# Antibody Fv substitutions against a PqqD family protein

The target was a PqqD family protein from an unclassified Domibacillus.

Target sequence: MTTYVRKSEADAVELDGEWIILNMEQYTVTTINEVGGFCWELLRDKQTPESIAQAVMKEYDTQGRAVEADIEEFLAHLSRCELVDYERE

Starting Fv, with heavy chain (HC) and light chain (LC) each numbered sequentially: VH: QVQLVQSGAEMKKPGSSVKVSCKASGGSEEYALDDWVRQAPGQGLEWMGGIVPIFGTAKYAEKFQGRLTITADRATNTAYMELSSLRFEDTAIYYCARMKILDEPPPSEFYWGQGTLVTVSS VL: DIVMTQSPLSLPVTPGEPASISCRSNQSLLNSNGINYLNWYLQRPGQSPQVLIYFANNLEPGVPDRFSGSGSGTDFTLKISRVEAEDVGVYYCMQALNWLPTFGPGTKVDIK

Modelled complex:
């Protein structure tokens, strides 16, 4: 089980349904969509791919999509951008 | 092509304040980091602080904490610095500089304003 | 604050010959992402500074390829392979780690 939490050095703003995340350690900008922004807000606290997927399915009509797999790819993306910390337990 | 144009030279008395503007023109709306750098006569470059306009987050060198305020107006694409409690040693050319923060690092676009001479004298 | 030093502080040059400027920091400028947050600027007489090299070894577009940057961690070098008359001015290194930049003292390059 892997838990994720956003880095304290990341700052974000929402503009017209898109989220813009700035990493001031590396001078990078990452743009994510509305659902990504919802996930970003959850990442204030430690989360698992499963807990995020459950929250997404509650909030949005996913129509039976493989939400957890999508969340795992999203978290991998944030990790590559150095926007989250993670811990395998 | 982005151009940074600063407000004109200022003559100030000790204890007063000065506000310098830096207007960006000729570019698209993009994510940017705006820095302020000064240079006293015959001296090197000194970073004072900066702002990320889209976030409104400003950062200051410790030396200027308490008397420097940096702001940005996104509607006019203009950044401002205001330095209060001016002293004789604040006489300098004040530059604004912009680094565009791109989605694909590393950033490669850097711009400097023409400089604003601020003279503090009795 | 991260302290930056430069050597030499004054560099007389002859056009057509190579030149080299050293920059050192009291802390490593190498981030975990493999990038060294060190820039080089040139300020020609009466002009605003301009960037030459960003992040240690990236040449700014429009800057001649006779300029190059190298180094990592705490030691960095700017090289001019063949100095031209237009290269006179003051060269500054600057660290940009964690958005608290500090400049080196500058190296004044002049024709002999």
């Amino acid at each position: 089980m892997t838990t994720y939490v956003r880095k304290s050095e990341a700052d974000a703003v929402e503009l017209d349904g898109e989220w813009i995340i700035l990493n001031m350690e590396q001078y990078t900008v990452t743009t994510i969509n509305e659902v990504g922004g919802f996930c970003w807000e959850l990442l204030r606290d430690k989360q698992t791919p499963e807990s995020i997927a459950q929250a997404v399915m509650k909030e949005y009509d996913t129509q039976g999509r493989a939400v957890e797999a999508d969340i795992e790819e999203f978290l991998a993306h944030l990790s590559r951008c150095e926007l989250v910390d993670y811990e395998r337990e | 092509q982005v151009q940074l144009v600063q407000s004109g030279a200022e003559m100030k008395k000790p204890g007063s304040s000065v506000k310098v503007s830096c207007k960006a023109s000729g570019g698209s709306e993009e994510y940017a980091l705006d820095d302020w750098v000064r240079q006293a006569p015959g001296q090197g470059l000194e970073w004072m602080g900066g702002i990320v306009p889209i976030f409104g987050t400003a950062k200051y060198a410790e030396k200027f904490q308490g008397r420097l305020t940096i702001t940005a107006d996104r509607a006019t694409n203009t950044a401002y610095m205001e330095l209060s409690s001016l002293r004789f040693e604040d006489t300098a050319i004040y530059y604004c500089a912009r680094m565009k923060i791109l989605d694909e690092p590393p950033p490669s676009e850097f711009y400097w304003g023409q400089g604003t001479l601020v003279t503090v004298s009795s | 604050d991260i302290v930056m030093t430069q050597s030499p502080l004054s560099l007389p040059v002859t056009p057509g010959e190579p030149a080299s400027i050293s920059c050192r920091s009291n802390q490593s400028l190498l981030n975990s992402n493999g990038i060294n947050y060190l820039n080089w600027y040139l300020q020609r007489p009466g002009q605003s500074p301009q960037v030459l090299i960003y992040f240690a070894n990236n040449l700014e577009p429009g800057v001649p390829d006779r300029f190059s940057g190298s180094g990592s961690g705490t030691d960095f070098t700017l090289k001019i392979s063949r100095v031209e008359a237009e290269d006179v001015g003051v060269y500054y290194c600057m660290q940009a780690l964690n958005w608290l930049p500090t400049f080196g003292p500058g190296t004044k390059v002049d024709i002999k």

All structures and binding changes described here were computed, not measured.

## Contacts around target Tyr27

The first mutant was HC I101V/LC A96V. HC Ile101 had rested against target Leu22, Tyr27, Thr28 and Val29, while LC Ala96 touched Tyr27 and hydrogen-bonded to it through its own backbone. The pair was predicted to impair binding, and the starting design remained the current lead. The complex could not be modelled reliably, leaving the effects of a shorter HC side chain and a bulkier LC one unresolved.

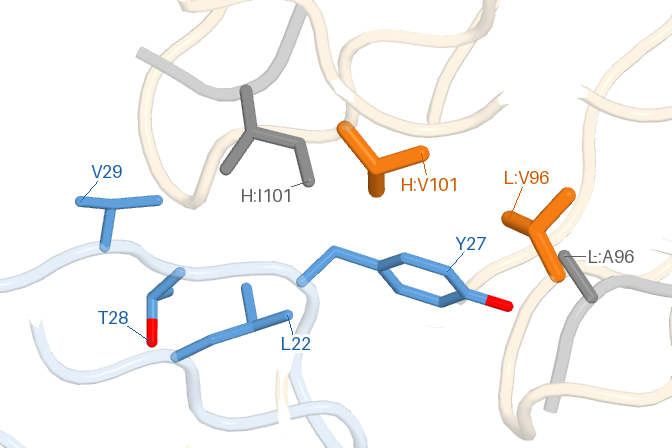
HC I101V/LC A96V overlaid on the earlier pose near target Leu22, Tyr27, Thr28 and Val29, with old side chains gray, new ones orange and target residues blue. In every panel, a dashed line is a polar contact in that particular model; the text counts only contacts that most of the models share.

In LC N31G/N98H, the replaced Asn31 had hydrogen-bonded to target Glu25 and Gln26, whereas Asn98 only grazed Met24, Glu25 and Tyr27. This mutant was predicted to bind more weakly than the current lead, and its placement was uncertain. Glycine cannot make side-chain hydrogen bonds, a plausible cost, although neither substitution was tried alone.

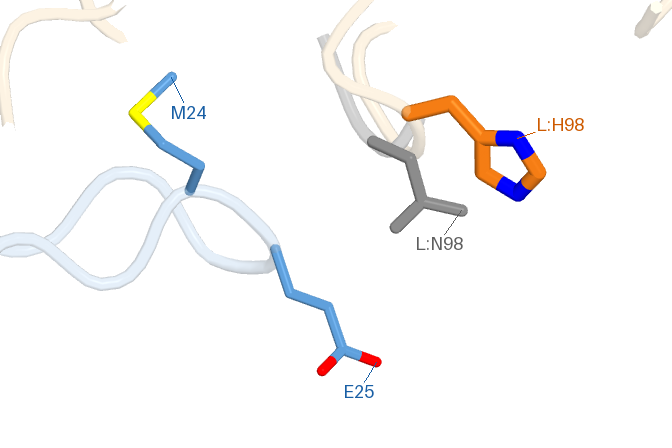
LC N98H superimposed on the earlier pose, with target Met24 and Glu25.

HC M99F/LC N98R changed a methionine lying against target Tyr27, along with the same peripheral asparagine. Together they were predicted to impair binding. No dependable pose emerged; a rigid ring may have fitted poorly where methionine could flex, but the arginine could equally have been responsible.

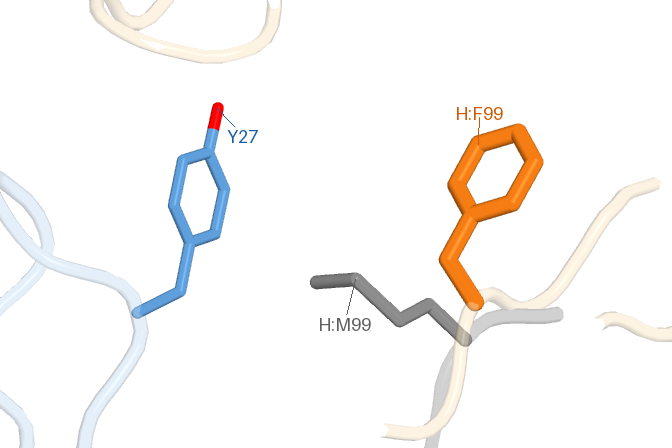
HC M99F beside target Tyr27, overlaid on the earlier pose.

## The light chain at the target loop

LC N33R replaced a CDR1 residue in contact with target Gln26. The mutant was predicted to bind more weakly. Its contacts could not be established, but a long, charged side chain may have been hard to accommodate against this loop.

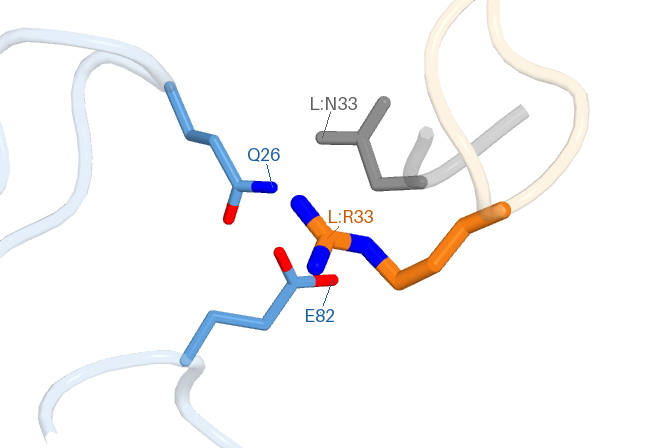
LC N33R on the earlier pose, with target Gln26 and Glu82.

LC Y37H altered a tyrosine that touched target Gln26 and Tyr27 and hydrogen-bonded to the Gln26 backbone. The substitution was predicted to impair binding, and the modelled arrangement was uncertain. Histidine is shorter than tyrosine and may have been unable to reach the target backbone.

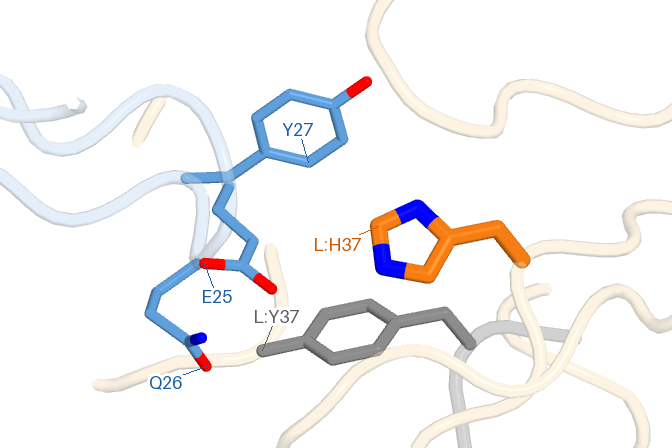
LC Y37H with target Glu25, Gln26 and Tyr27.

LC W99T exchanged a tryptophan that lay against target Met24 and Tyr27 and whose backbone hydrogen-bonded to Tyr27. The resulting Fv was predicted to bind more weakly. Although no reliable complex was obtained, threonine probably could not replace the broad packing surface of the indole ring.

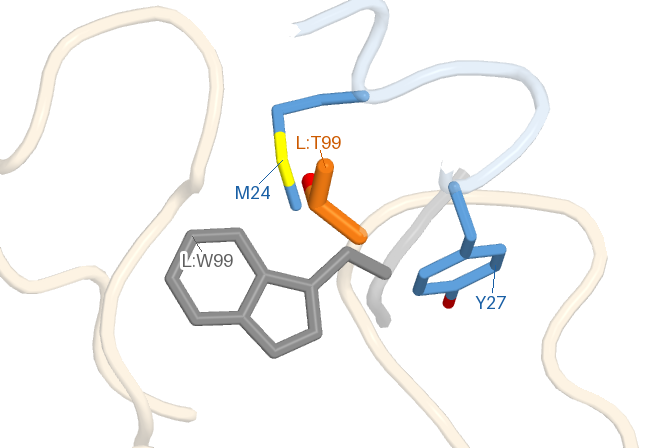
LC W99T superimposed on the earlier pose, with target Met24 and Tyr27.

## The heavy chain near target Val29

HC I101M revisited the isoleucine contacting target Leu22, Tyr27, Thr28 and Val29. It was predicted to impair binding, and the methionine could not be placed with confidence. Both residues are nonpolar, which suggested that shape or rigidity also mattered here.

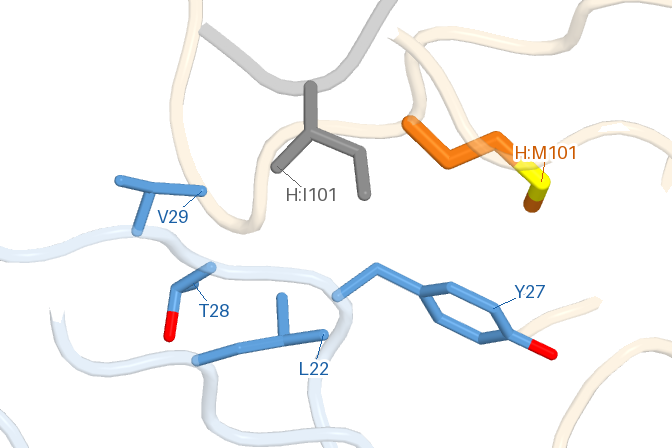
HC I101M on the earlier pose, with target Leu22, Tyr27, Thr28 and Val29.

The neighbouring substitution, HC L102R, changed a leucine that only brushed target Val29. This mutant was predicted to bind more weakly and gave no trustworthy pose. So marginal a contact did not explain the result, though the added charge may have been unfavorable.

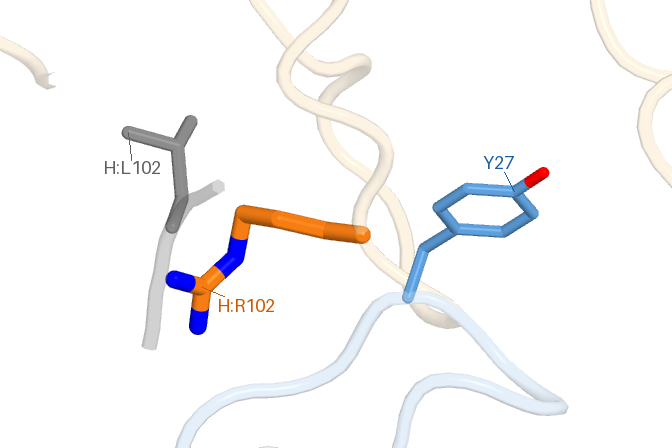
HC L102R overlaid on the earlier pose, with target Tyr27.

HC Y31R replaced the CDR1 tyrosine covering target Ile20 and Val29. Arginine was predicted to impair binding. The binding geometry was unresolved, but these aliphatic target residues offer nothing to compensate a charge and probably suited the aromatic ring better.

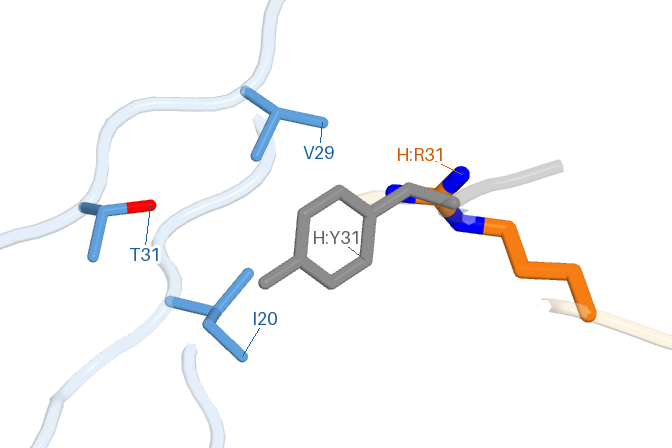
HC Y31R on the earlier pose, with target Ile20, Val29 and Thr31.

## Loop and strand contacts of both chains

LC W99I placed isoleucine where tryptophan had met target Met24 and Tyr27. The mutant was predicted to bind more weakly, with no well-defined pose. Taken with the threonine result, this implied that the site needed the size or flat face of tryptophan, beyond simple hydrophobicity.

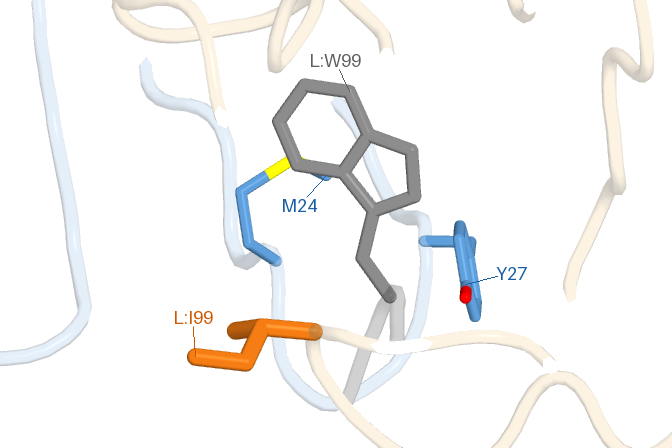
LC W99I overlaid on the earlier pose, with target Met24 and Tyr27.

HC F55R changed the CDR2 phenylalanine that lay across target Asp11, Ala12, Val13 and Leu22. It was predicted to impair binding severely. No credible complex was modelled. Despite the nearby aspartate, this patch is mostly nonpolar, so trading a ring for a charge probably sacrificed important packing.

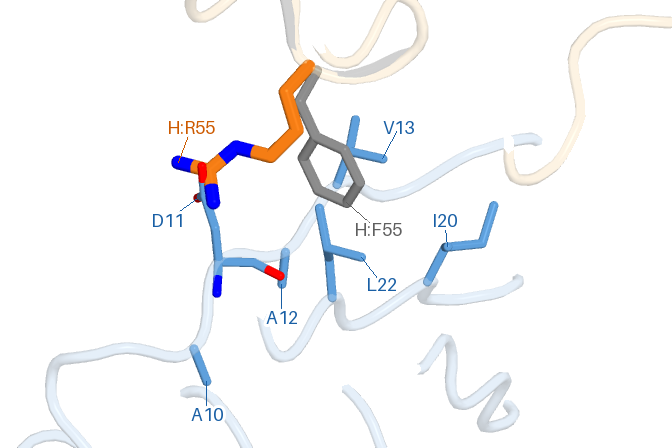
HC F55R on the earlier pose, with target Asp11, Ala12, Val13, Ile20 and Leu22.

LC N33H/Y37H replaced both the asparagine touching target Gln26 and the tyrosine that bonded to the Gln26 backbone and contacted Tyr27. The double mutant was predicted to bind more weakly, and its contacts remained uncertain. Because Y37H had been unfavorable alone, the effect of N33H could not be inferred.

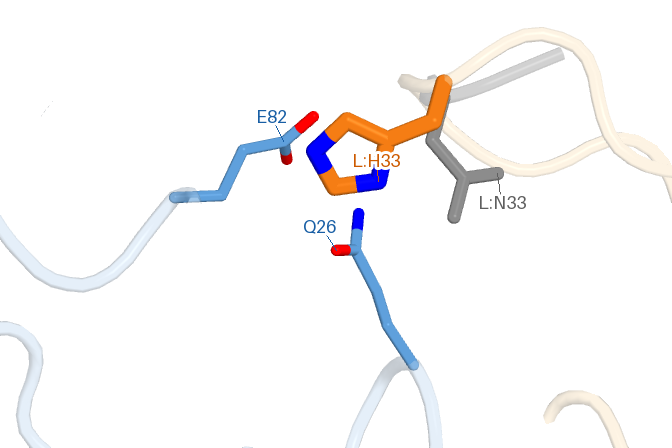
LC N33H superimposed on the earlier pose, with target Gln26 and Glu82.

LC A96S added a hydroxyl to the alanine that touched target Tyr27 and bonded to it through the backbone. This was predicted to impair binding, so the starting design was still the current lead. The pose was unreliable, but serine and the earlier valine, which was tried only in a pair, were both consistent with little spare room beside Tyr27.

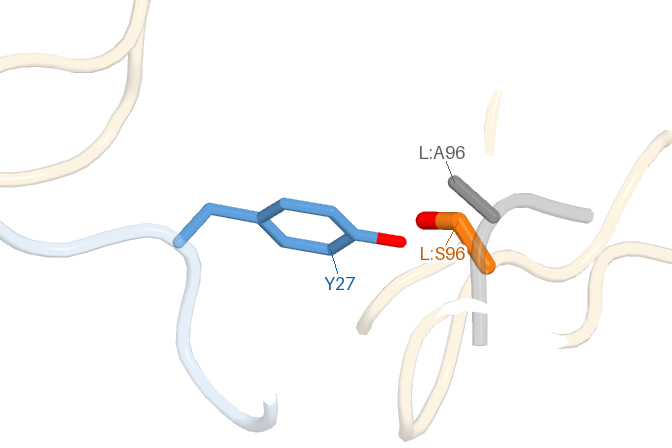
LC A96S with target Tyr27.

## HC CDR3 along the target strand

HC L102Q introduced a neutral amide in place of the leucine at the edge of target Val29. The mutant was predicted to bind more tightly and became the current lead. Gln102 formed a backbone-to-backbone hydrogen bond with Val29, while HC Val52 and Ile101 lost contact with target Leu22. Since the new bond did not involve the side chain, the benefit was probably indirect: glutamine may have let the loop settle against the strand in a way that leucine and arginine did not.

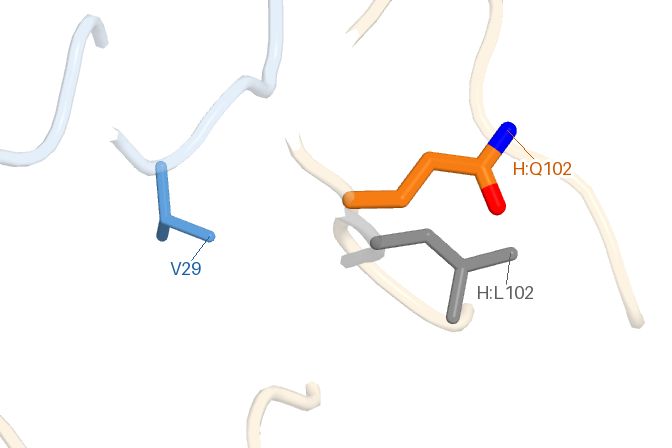
HC L102Q with target Val29.

HC K100I/I101F was made on the L102Q background, where Lys100 had no persistent target contact and Ile101 touched target Tyr27 and Val29. The pair was predicted to improve binding substantially and was retained. Phe101 reached target Leu22, Met24, Tyr27, Thr28 and Val29, whereas Ile100 still made no stable contact. HC Val52 gained contact with target Met24, and HC Ile54 with Val13. Contacts of HC Phe55 with target Ile20 and of LC Ala96 with Tyr27 were lost, as was the hydrogen bond from LC Tyr37 to the Gln26 backbone, although Ala96 kept its backbone bond. The rigid ring may have filled this surface better than isoleucine, valine or methionine, but Ile100 could also have reshaped the loop, and the two effects were not separated.

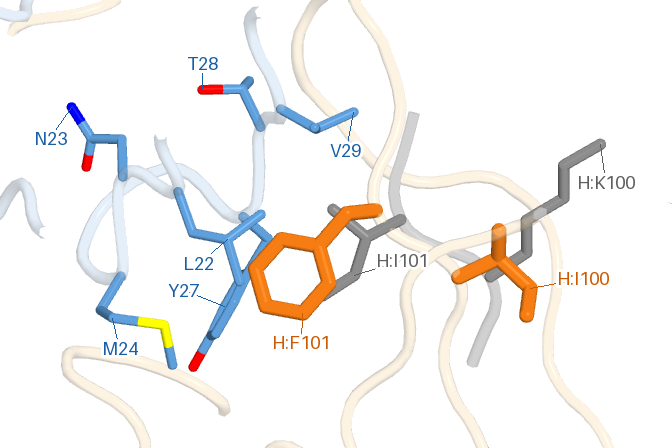
HC K100I/I101F with target Leu22, Asn23, Met24, Tyr27, Thr28 and Val29.

## The interface as a whole

The best design carried HC K100I/I101F/L102Q and an unchanged LC. It was predicted to bind much more tightly than the starting Fv, with moderate confidence in the modelled interface.

Final sequence: VH: QVQLVQSGAEMKKPGSSVKVSCKASGGSEEYALDDWVRQAPGQGLEWMGGIVPIFGTAKYAEKFQGRLTITADRATNTAYMELSSLRFEDTAIYYCARMIFQDEPPPSEFYWGQGTLVTVSS VL: DIVMTQSPLSLPVTPGEPASISCRSNQSLLNSNGINYLNWYLQRPGQSPQVLIYFANNLEPGVPDRFSGSGSGTDFTLKISRVEAEDVGVYYCMQALNWLPTFGPGTKVDIK

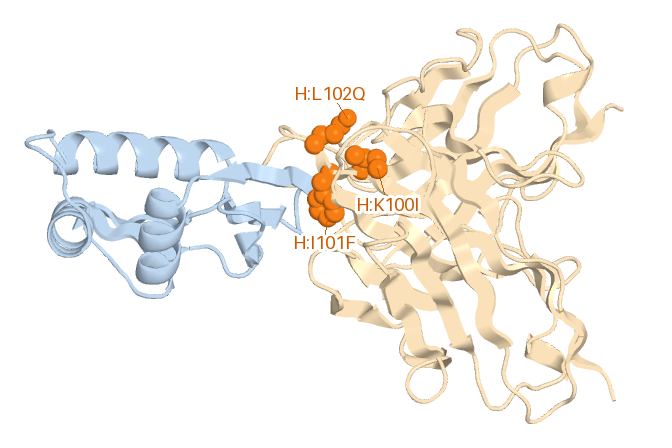
The final complex, with the target pale blue, the binder pale orange and side chains differing from the start shown as orange spheres.

The predictions favored surrounding target Tyr27 with HC Leu33, Met99, Phe101 and Pro107 and LC Tyr37, with backbone hydrogen bonds from LC Ala96 and Trp99. On the target's nonpolar surfaces they favored aromatic side chains: HC Phe55 over Ala12, Val13 and Leu22, HC Tyr31 over Ile20 and Val29, LC Trp99 against Met24, and HC Phe101, tried only alongside Ile100, spanning Leu22 to Val29. Neutral polar residues suited the margins, where LC Asn31 and Tyr37 bonded to target Glu25, LC Asn33 touched Gln26, and the backbone of HC Gln102 paired with Val29.

The predictions disfavored smaller side chains at LC 37 and 99, serine at LC 96 and methionine at HC 101. Every mutant that introduced arginine was predicted to bind more weakly, most markedly when it replaced HC Phe55.